User: What is the starting design, and how does it sit on its target, a DUF6795 domain-containing protein from Marinomonas?
Target: MSSFVNSTIQAMRDHPKLFLLVLWLSSTVYGDDGMGIFKKKETGCVFSGFDGQLLYEGEPAADAVLIRKYELFGRKGEDKATTDSNGHFQFDSVFWEFTEPYLTPTGFLVHQQIFVQYQNAETQIWGGAKVEPTELYEFNNQRPNNLVCEITAGAKRVNTGKRGFIGTNCHWN
Starting binder: MSVEELLEELKKAASGNPKRLRLVKKIIRKYESGESNSSVIEAIKELLFEVSANPEIQNPEVIKIGMELFKKLLDAQ

Folding the sequences together gives this model.
């Protein structure tokens, strides 16, 4: 094992100009292609996912449709969930790719809404602005437990992080 | 639209509610006093937080125009 390392070091010592040329070529190729091509597009979470239960006047709201909407600078997204016989629903986290300026605290602000269609009426159960691209930022970086949304409840202000808040009919642990 | 035109449209859209209008007037004061784009952006974010989270003052047009102003000032930095 150690003799292999010594042989490599000896080759470097015997051909210093060739070694410098290899380093130069590697540096030049890497540098020429690296600044634009190797700059990763970064992802940010525009709406964190969660599981929950939907209630209407305290009873499970079965076969309801939840419409989740999110928008950043005119880019809009939407998805849907339906409740089962016990009022349970699920949303996945939504990730978008961004350039660096839009992932900074100054440049990131996602308008978020969730509407419920139930019994021929539509109710907003979630309204807010997500200002950090971190998954679970809306839940203070912890997966929510026992999330319950009551359609007939008034919205309450829930703090998110140091400077954000949402208005929601939902509560969780 | 120019920043000035967007601010006038924002004020018009916000005029139906005292809290919205107060938040918009704060944005206008910061812009007219020559504060940095970042300072004006933070006032716009405050408006968007309050309007997005409170169903009683929520207004889709205020949110739309506020987002357009935000983007325009951000891109001008």

Advisor: All structures and binding changes here are computed, not measured. This 77-residue minibinder docks through its third and fourth helices. On helix 3, F49 and A53 rest against the target's F165, K45 hydrogen-bonds to the target backbone at P105 and T106, and E42 pairs with the target's R163. On helix 4, M67, F70, K71 and L74 gather around the target's loop residue F73.

User: Does the K71N variant bind more tightly than the starting design?

Advisor: No, it is predicted to bind far less tightly. Asparagine still touches the target's F73, but the binder's M67 loses that ring. Lysine's long carbon chain may cover the ring better than a short, polar amide can. The starting design stays.

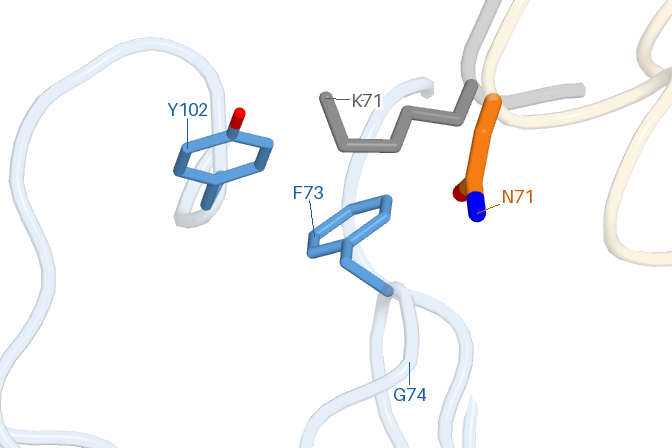
K71N beside the target's F73 and Y102, with the old side chain gray, the new one orange and target residues blue. Throughout, dashed lines are the polar contacts of just the one model drawn; the description keeps to bonds found in a majority of the models.

User: What is the expected outcome of L74I, on helix 4?

Advisor: Probably improved binding. Leucine touches the target's F73, Y102 and G107; isoleucine keeps the last two and trades F73 for T106. Branching nearer the backbone may suit this loop's shape, though neighboring contacts shift too. This becomes the current lead.

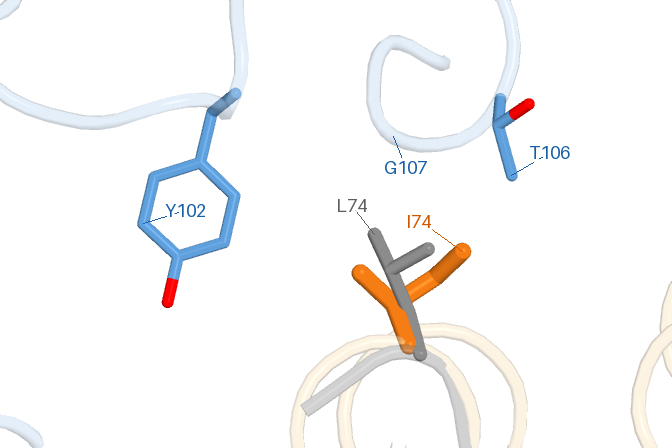
L74I with the target's Y102, T106 and G107, the old binder overlaid on the new pose.

User: Is I63R likely to make the binder stickier?

Advisor: No, likely less sticky. Isoleucine on helix 4 lies against the target's H111. Arginine keeps that contact, hydrogen-bonds to it and forms a salt bridge with the target's E71, while the binder's M67 loses H111. The new bonds may not repay the cost of pulling a charge out of water.

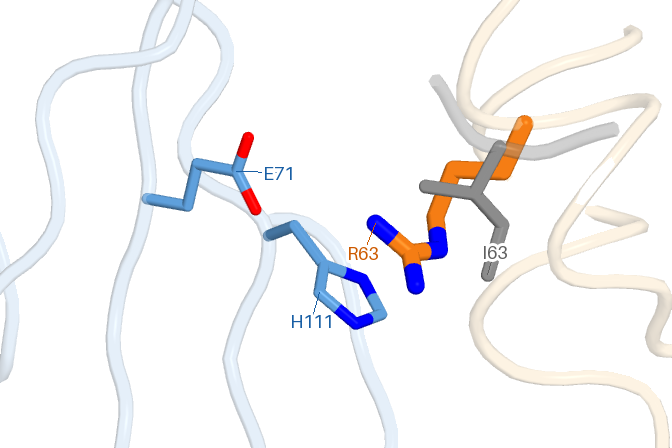
I63R with the target's E71 and H111.

User: What would you expect from E50Q together with I74L?

Advisor: Expect much weaker binding, and a different pose. In the current lead, E50 on helix 3 pairs with the target's R157 and touches F165; glutamine holds no lasting contact. The restored leucine meets the target's R163 instead of Y102, T106 and G107. Losing the charge may add to the cost of undoing L74I, but this step changes both.

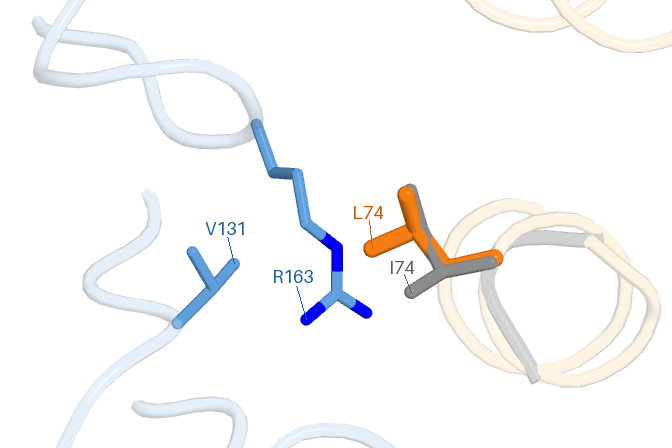
I74L with the target's V131 and R163, the old binder overlaid on the new pose.

User: Give a verdict on F70Y: tighter, looser or the same?

Advisor: Looser, by prediction. Phenylalanine on helix 4 sits against the target's F73, G107 and L109. Tyrosine loses G107 and hydrogen-bonds to the target's T106 backbone. This largely nonpolar spot may have little room for an added hydroxyl.

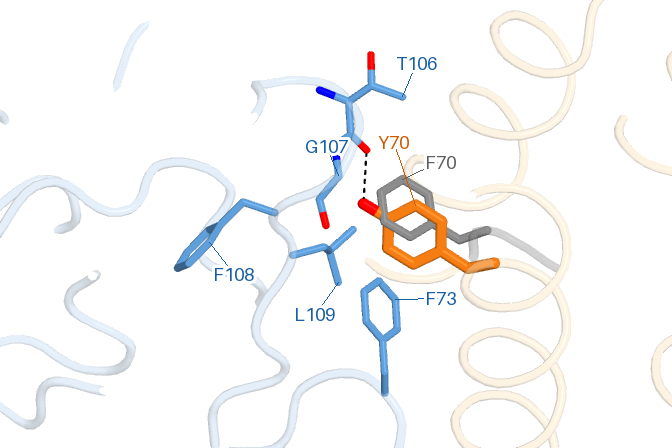
F70Y among the target's F73, T106, G107 and L109.

User: Does pairing M67Q with D75L give tighter binding than the current lead?

Advisor: No, the prediction is less tight. Methionine lies on the target's L109 and H111, whereas glutamine only grazes E71 and H111. Farther along helix 4, leucine replaces aspartate's hydrogen bond to the target's Y102 with simple packing. Either loss could be responsible.

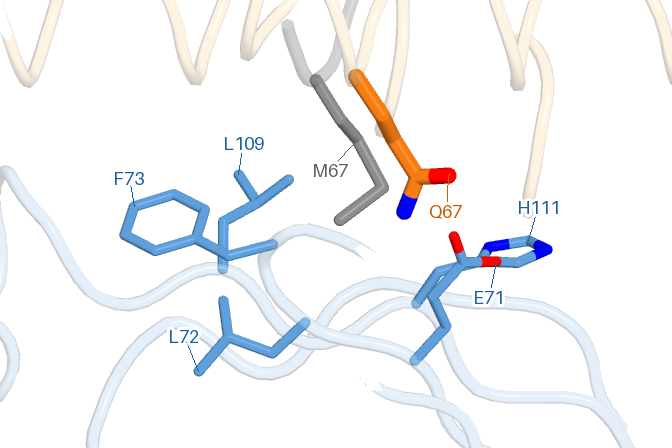
M67Q near the target's E71, L109 and H111.

User: What is the expected outcome of N37D with Q58K?

Advisor: Probably diminished binding. Position 37, on helix 3, has no lasting target contact with either side chain. In the following loop, Q58 brushes the target's Q113 and Q124, while lysine hydrogen-bonds to Q124. These contacts don't explain the drop.

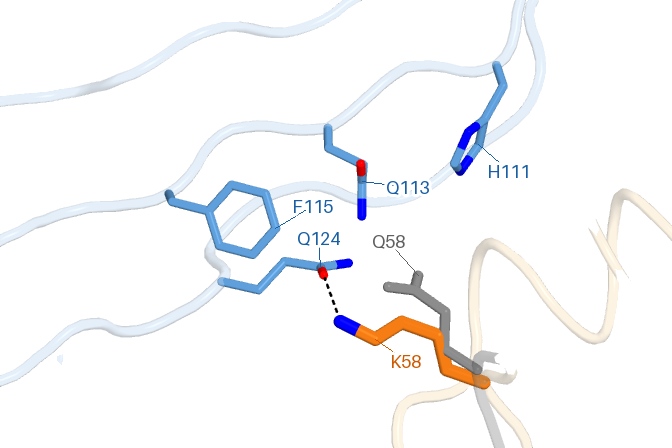
Q58K near the target's Q113 and Q124.

User: Are E42Q and E68M together likely to make it stickier?

Advisor: No, likely unchanged. Glutamine gives up E42's salt bridge and only skims the target's R163, while position 68, on helix 4, stays clear of the target. The bridge seems dispensable, unless the replacements offset each other. The current lead stays.

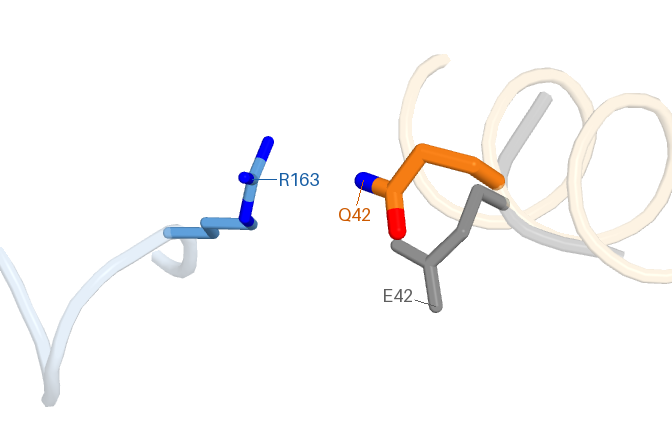
E42Q beside the target's R163.

User: What would you expect from F49I?

Advisor: Expect stronger binding, probably. Phenylalanine spans the target's A129, V131, G164 and F165; isoleucine keeps just V131 and F165. Meanwhile the binder's I41 gains the target's T106, and its K45 gains L109 and V131. A smaller hydrophobic side chain may let helix 3 settle better. The current lead now carries L74I and F49I.

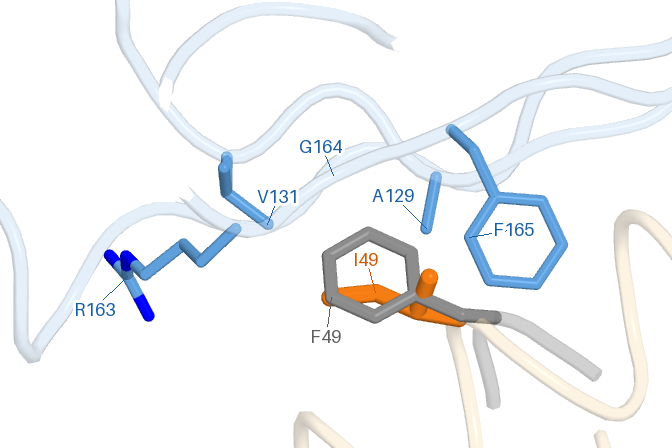
F49I among the target's A129, V131, G164 and F165.

User: What is the verdict on P60E, on helix 4?

Advisor: About the same predicted binding. Proline makes no lasting target contact, and glutamate adds a hydrogen bond to the target's Q113. Water may serve that residue equally well, and the replacement is not kept.

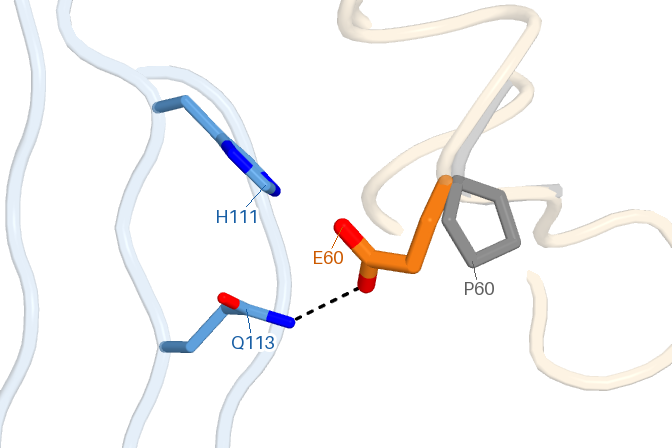
P60E near the target's H111 and Q113.

User: Does Q58K alone bind more tightly than the current lead?

Advisor: No, about as tightly in the prediction, so Q58 stays. Lysine again turns a glancing contact into a hydrogen bond with the target's Q124. That points to N37D as the cause of the pair's earlier drop, although the lead has since changed.

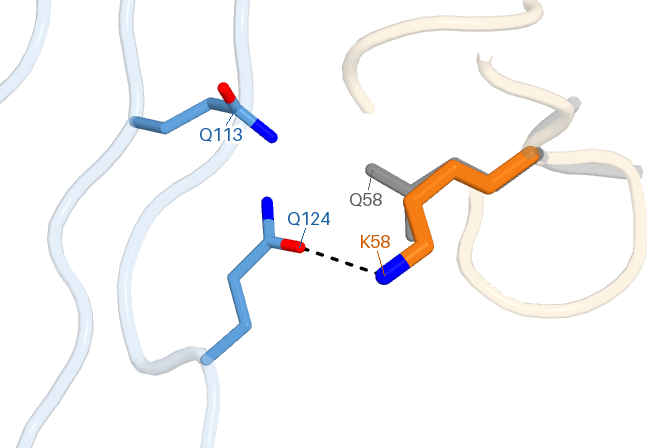
Q58K with the target's Q113 and Q124.

User: What is the expected outcome of I49M?

Advisor: Probably unchanged binding. Methionine keeps isoleucine's contacts with the target's V131 and F165 and also reaches A129. This site seems to accept either aliphatic side chain more readily than a bulky ring. I49 stays.

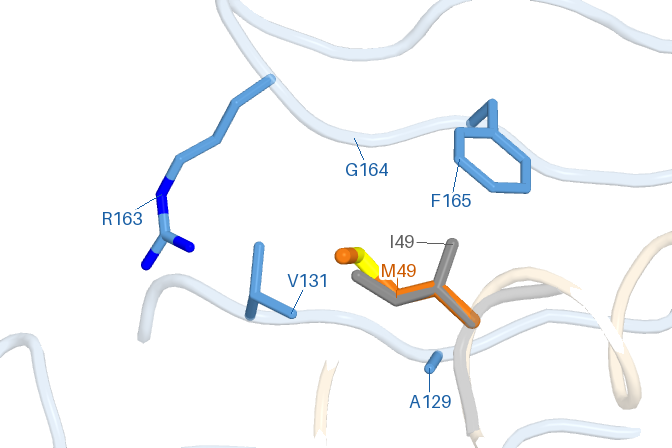
I49M with the target's A129, V131 and F165.

User: Is F70W likely to make the binder stickier?

Advisor: No, likely less sticky. Tryptophan keeps the target's F73 and L109, loses G107, reaches F108 and hydrogen-bonds to the T106 backbone. The binder's K45 loses its own bond to that backbone, and I41 loses T106 too. As with tyrosine, extra bulk may crowd the site.

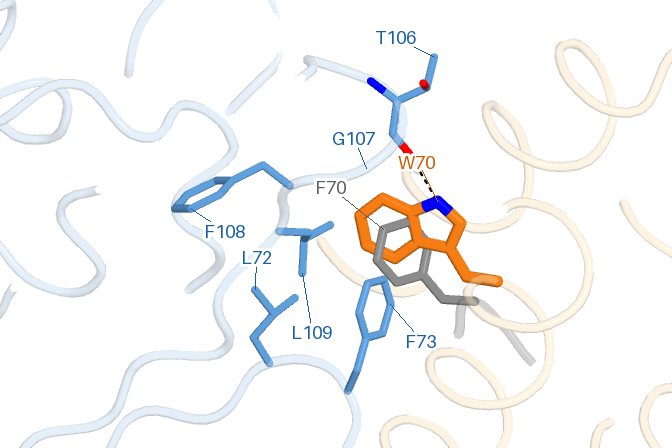
F70W among the target's F73, T106, F108 and L109.

User: What would you expect from M67W?

Advisor: Expect much weaker binding, most likely. Methionine here touches the target's L109; tryptophan adds V110 and H111, while the binder's K45 loses the target's V131. The contacts hardly explain so large a drop, though a rigid double ring may fit poorly where a flexible chain adapts.

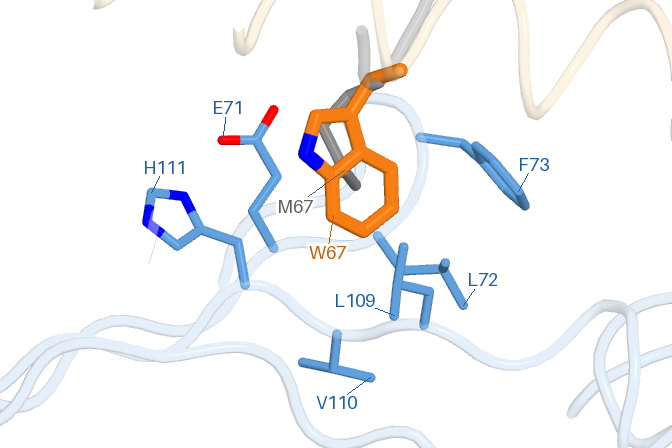
M67W with the target's L109, V110 and H111.

User: And P55I with F70L: tighter, looser or the same?

Advisor: Tighter, by prediction. In the loop after helix 3, proline touches only the target's A155, while isoleucine also reaches Q124, I125 and G167. Leucine at 70 lets go of the target's G107 but keeps F73 and L109, and the binder's M67 gains E71 and L72. The binder's K19 also comes near the target's like-charged R157. Fuller packing at 55, less crowding at 70, or both could explain the gain. Both replacements are carried forward.

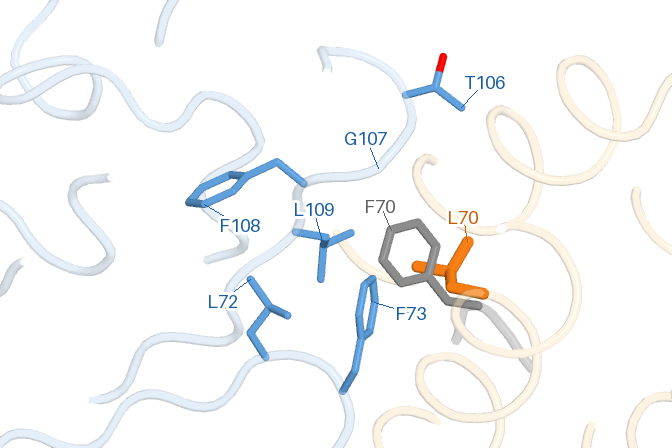
F70L among the target's F73, G107 and L109.

User: Which design comes out best?

Advisor: The one carrying F49I, P55I, F70L and L74I. It is predicted to bind far better than the start, with a confidently modelled interface.
Final binder: MSVEELLEELKKAASGNPKRLRLVKKIIRKYESGESNSSVIEAIKELLIEVSANIEIQNPEVIKIGMELLKKLIDAQ

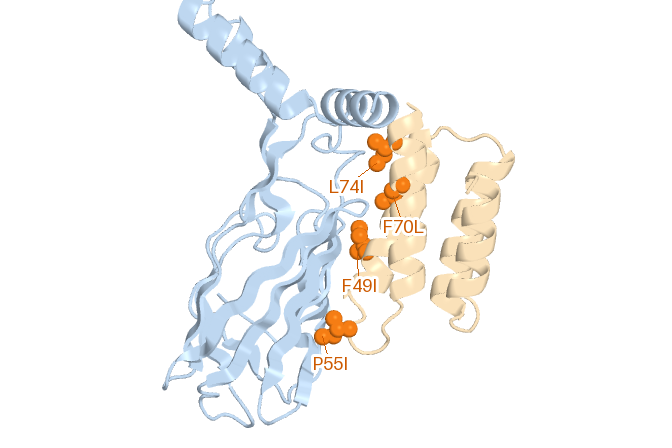
The final complex, with the target pale blue, the binder pale orange and side chains that differ from the start as orange spheres.

User: What does this target want from a binder?

Advisor: The predictions favor medium-sized hydrophobic side chains at the core of the interface. Binder position 49 suits isoleucine or methionine against the target's V131 and F165, and 74 suits isoleucine against Y102 and G107. Isoleucine at 55, by the target's I125 and A155, and leucine at 70, by F73 and L109, are favored as a pair.

The predictions also favor keeping the binder's I63 on the target's H111, M67 on L109 and K71 on F73. The best model retains K45's bonds to the target backbone, E50's salt bridge to R157 and D75's bond to Y102, though none is tested alone.

They disfavor larger rings at 67 and 70, a short amide at 71, arginine at 63 and possibly aspartate at 37. Added hydrogen bonds at 58 and 60 bring no predicted gain, so a good fit appears to matter more than extra polar contacts.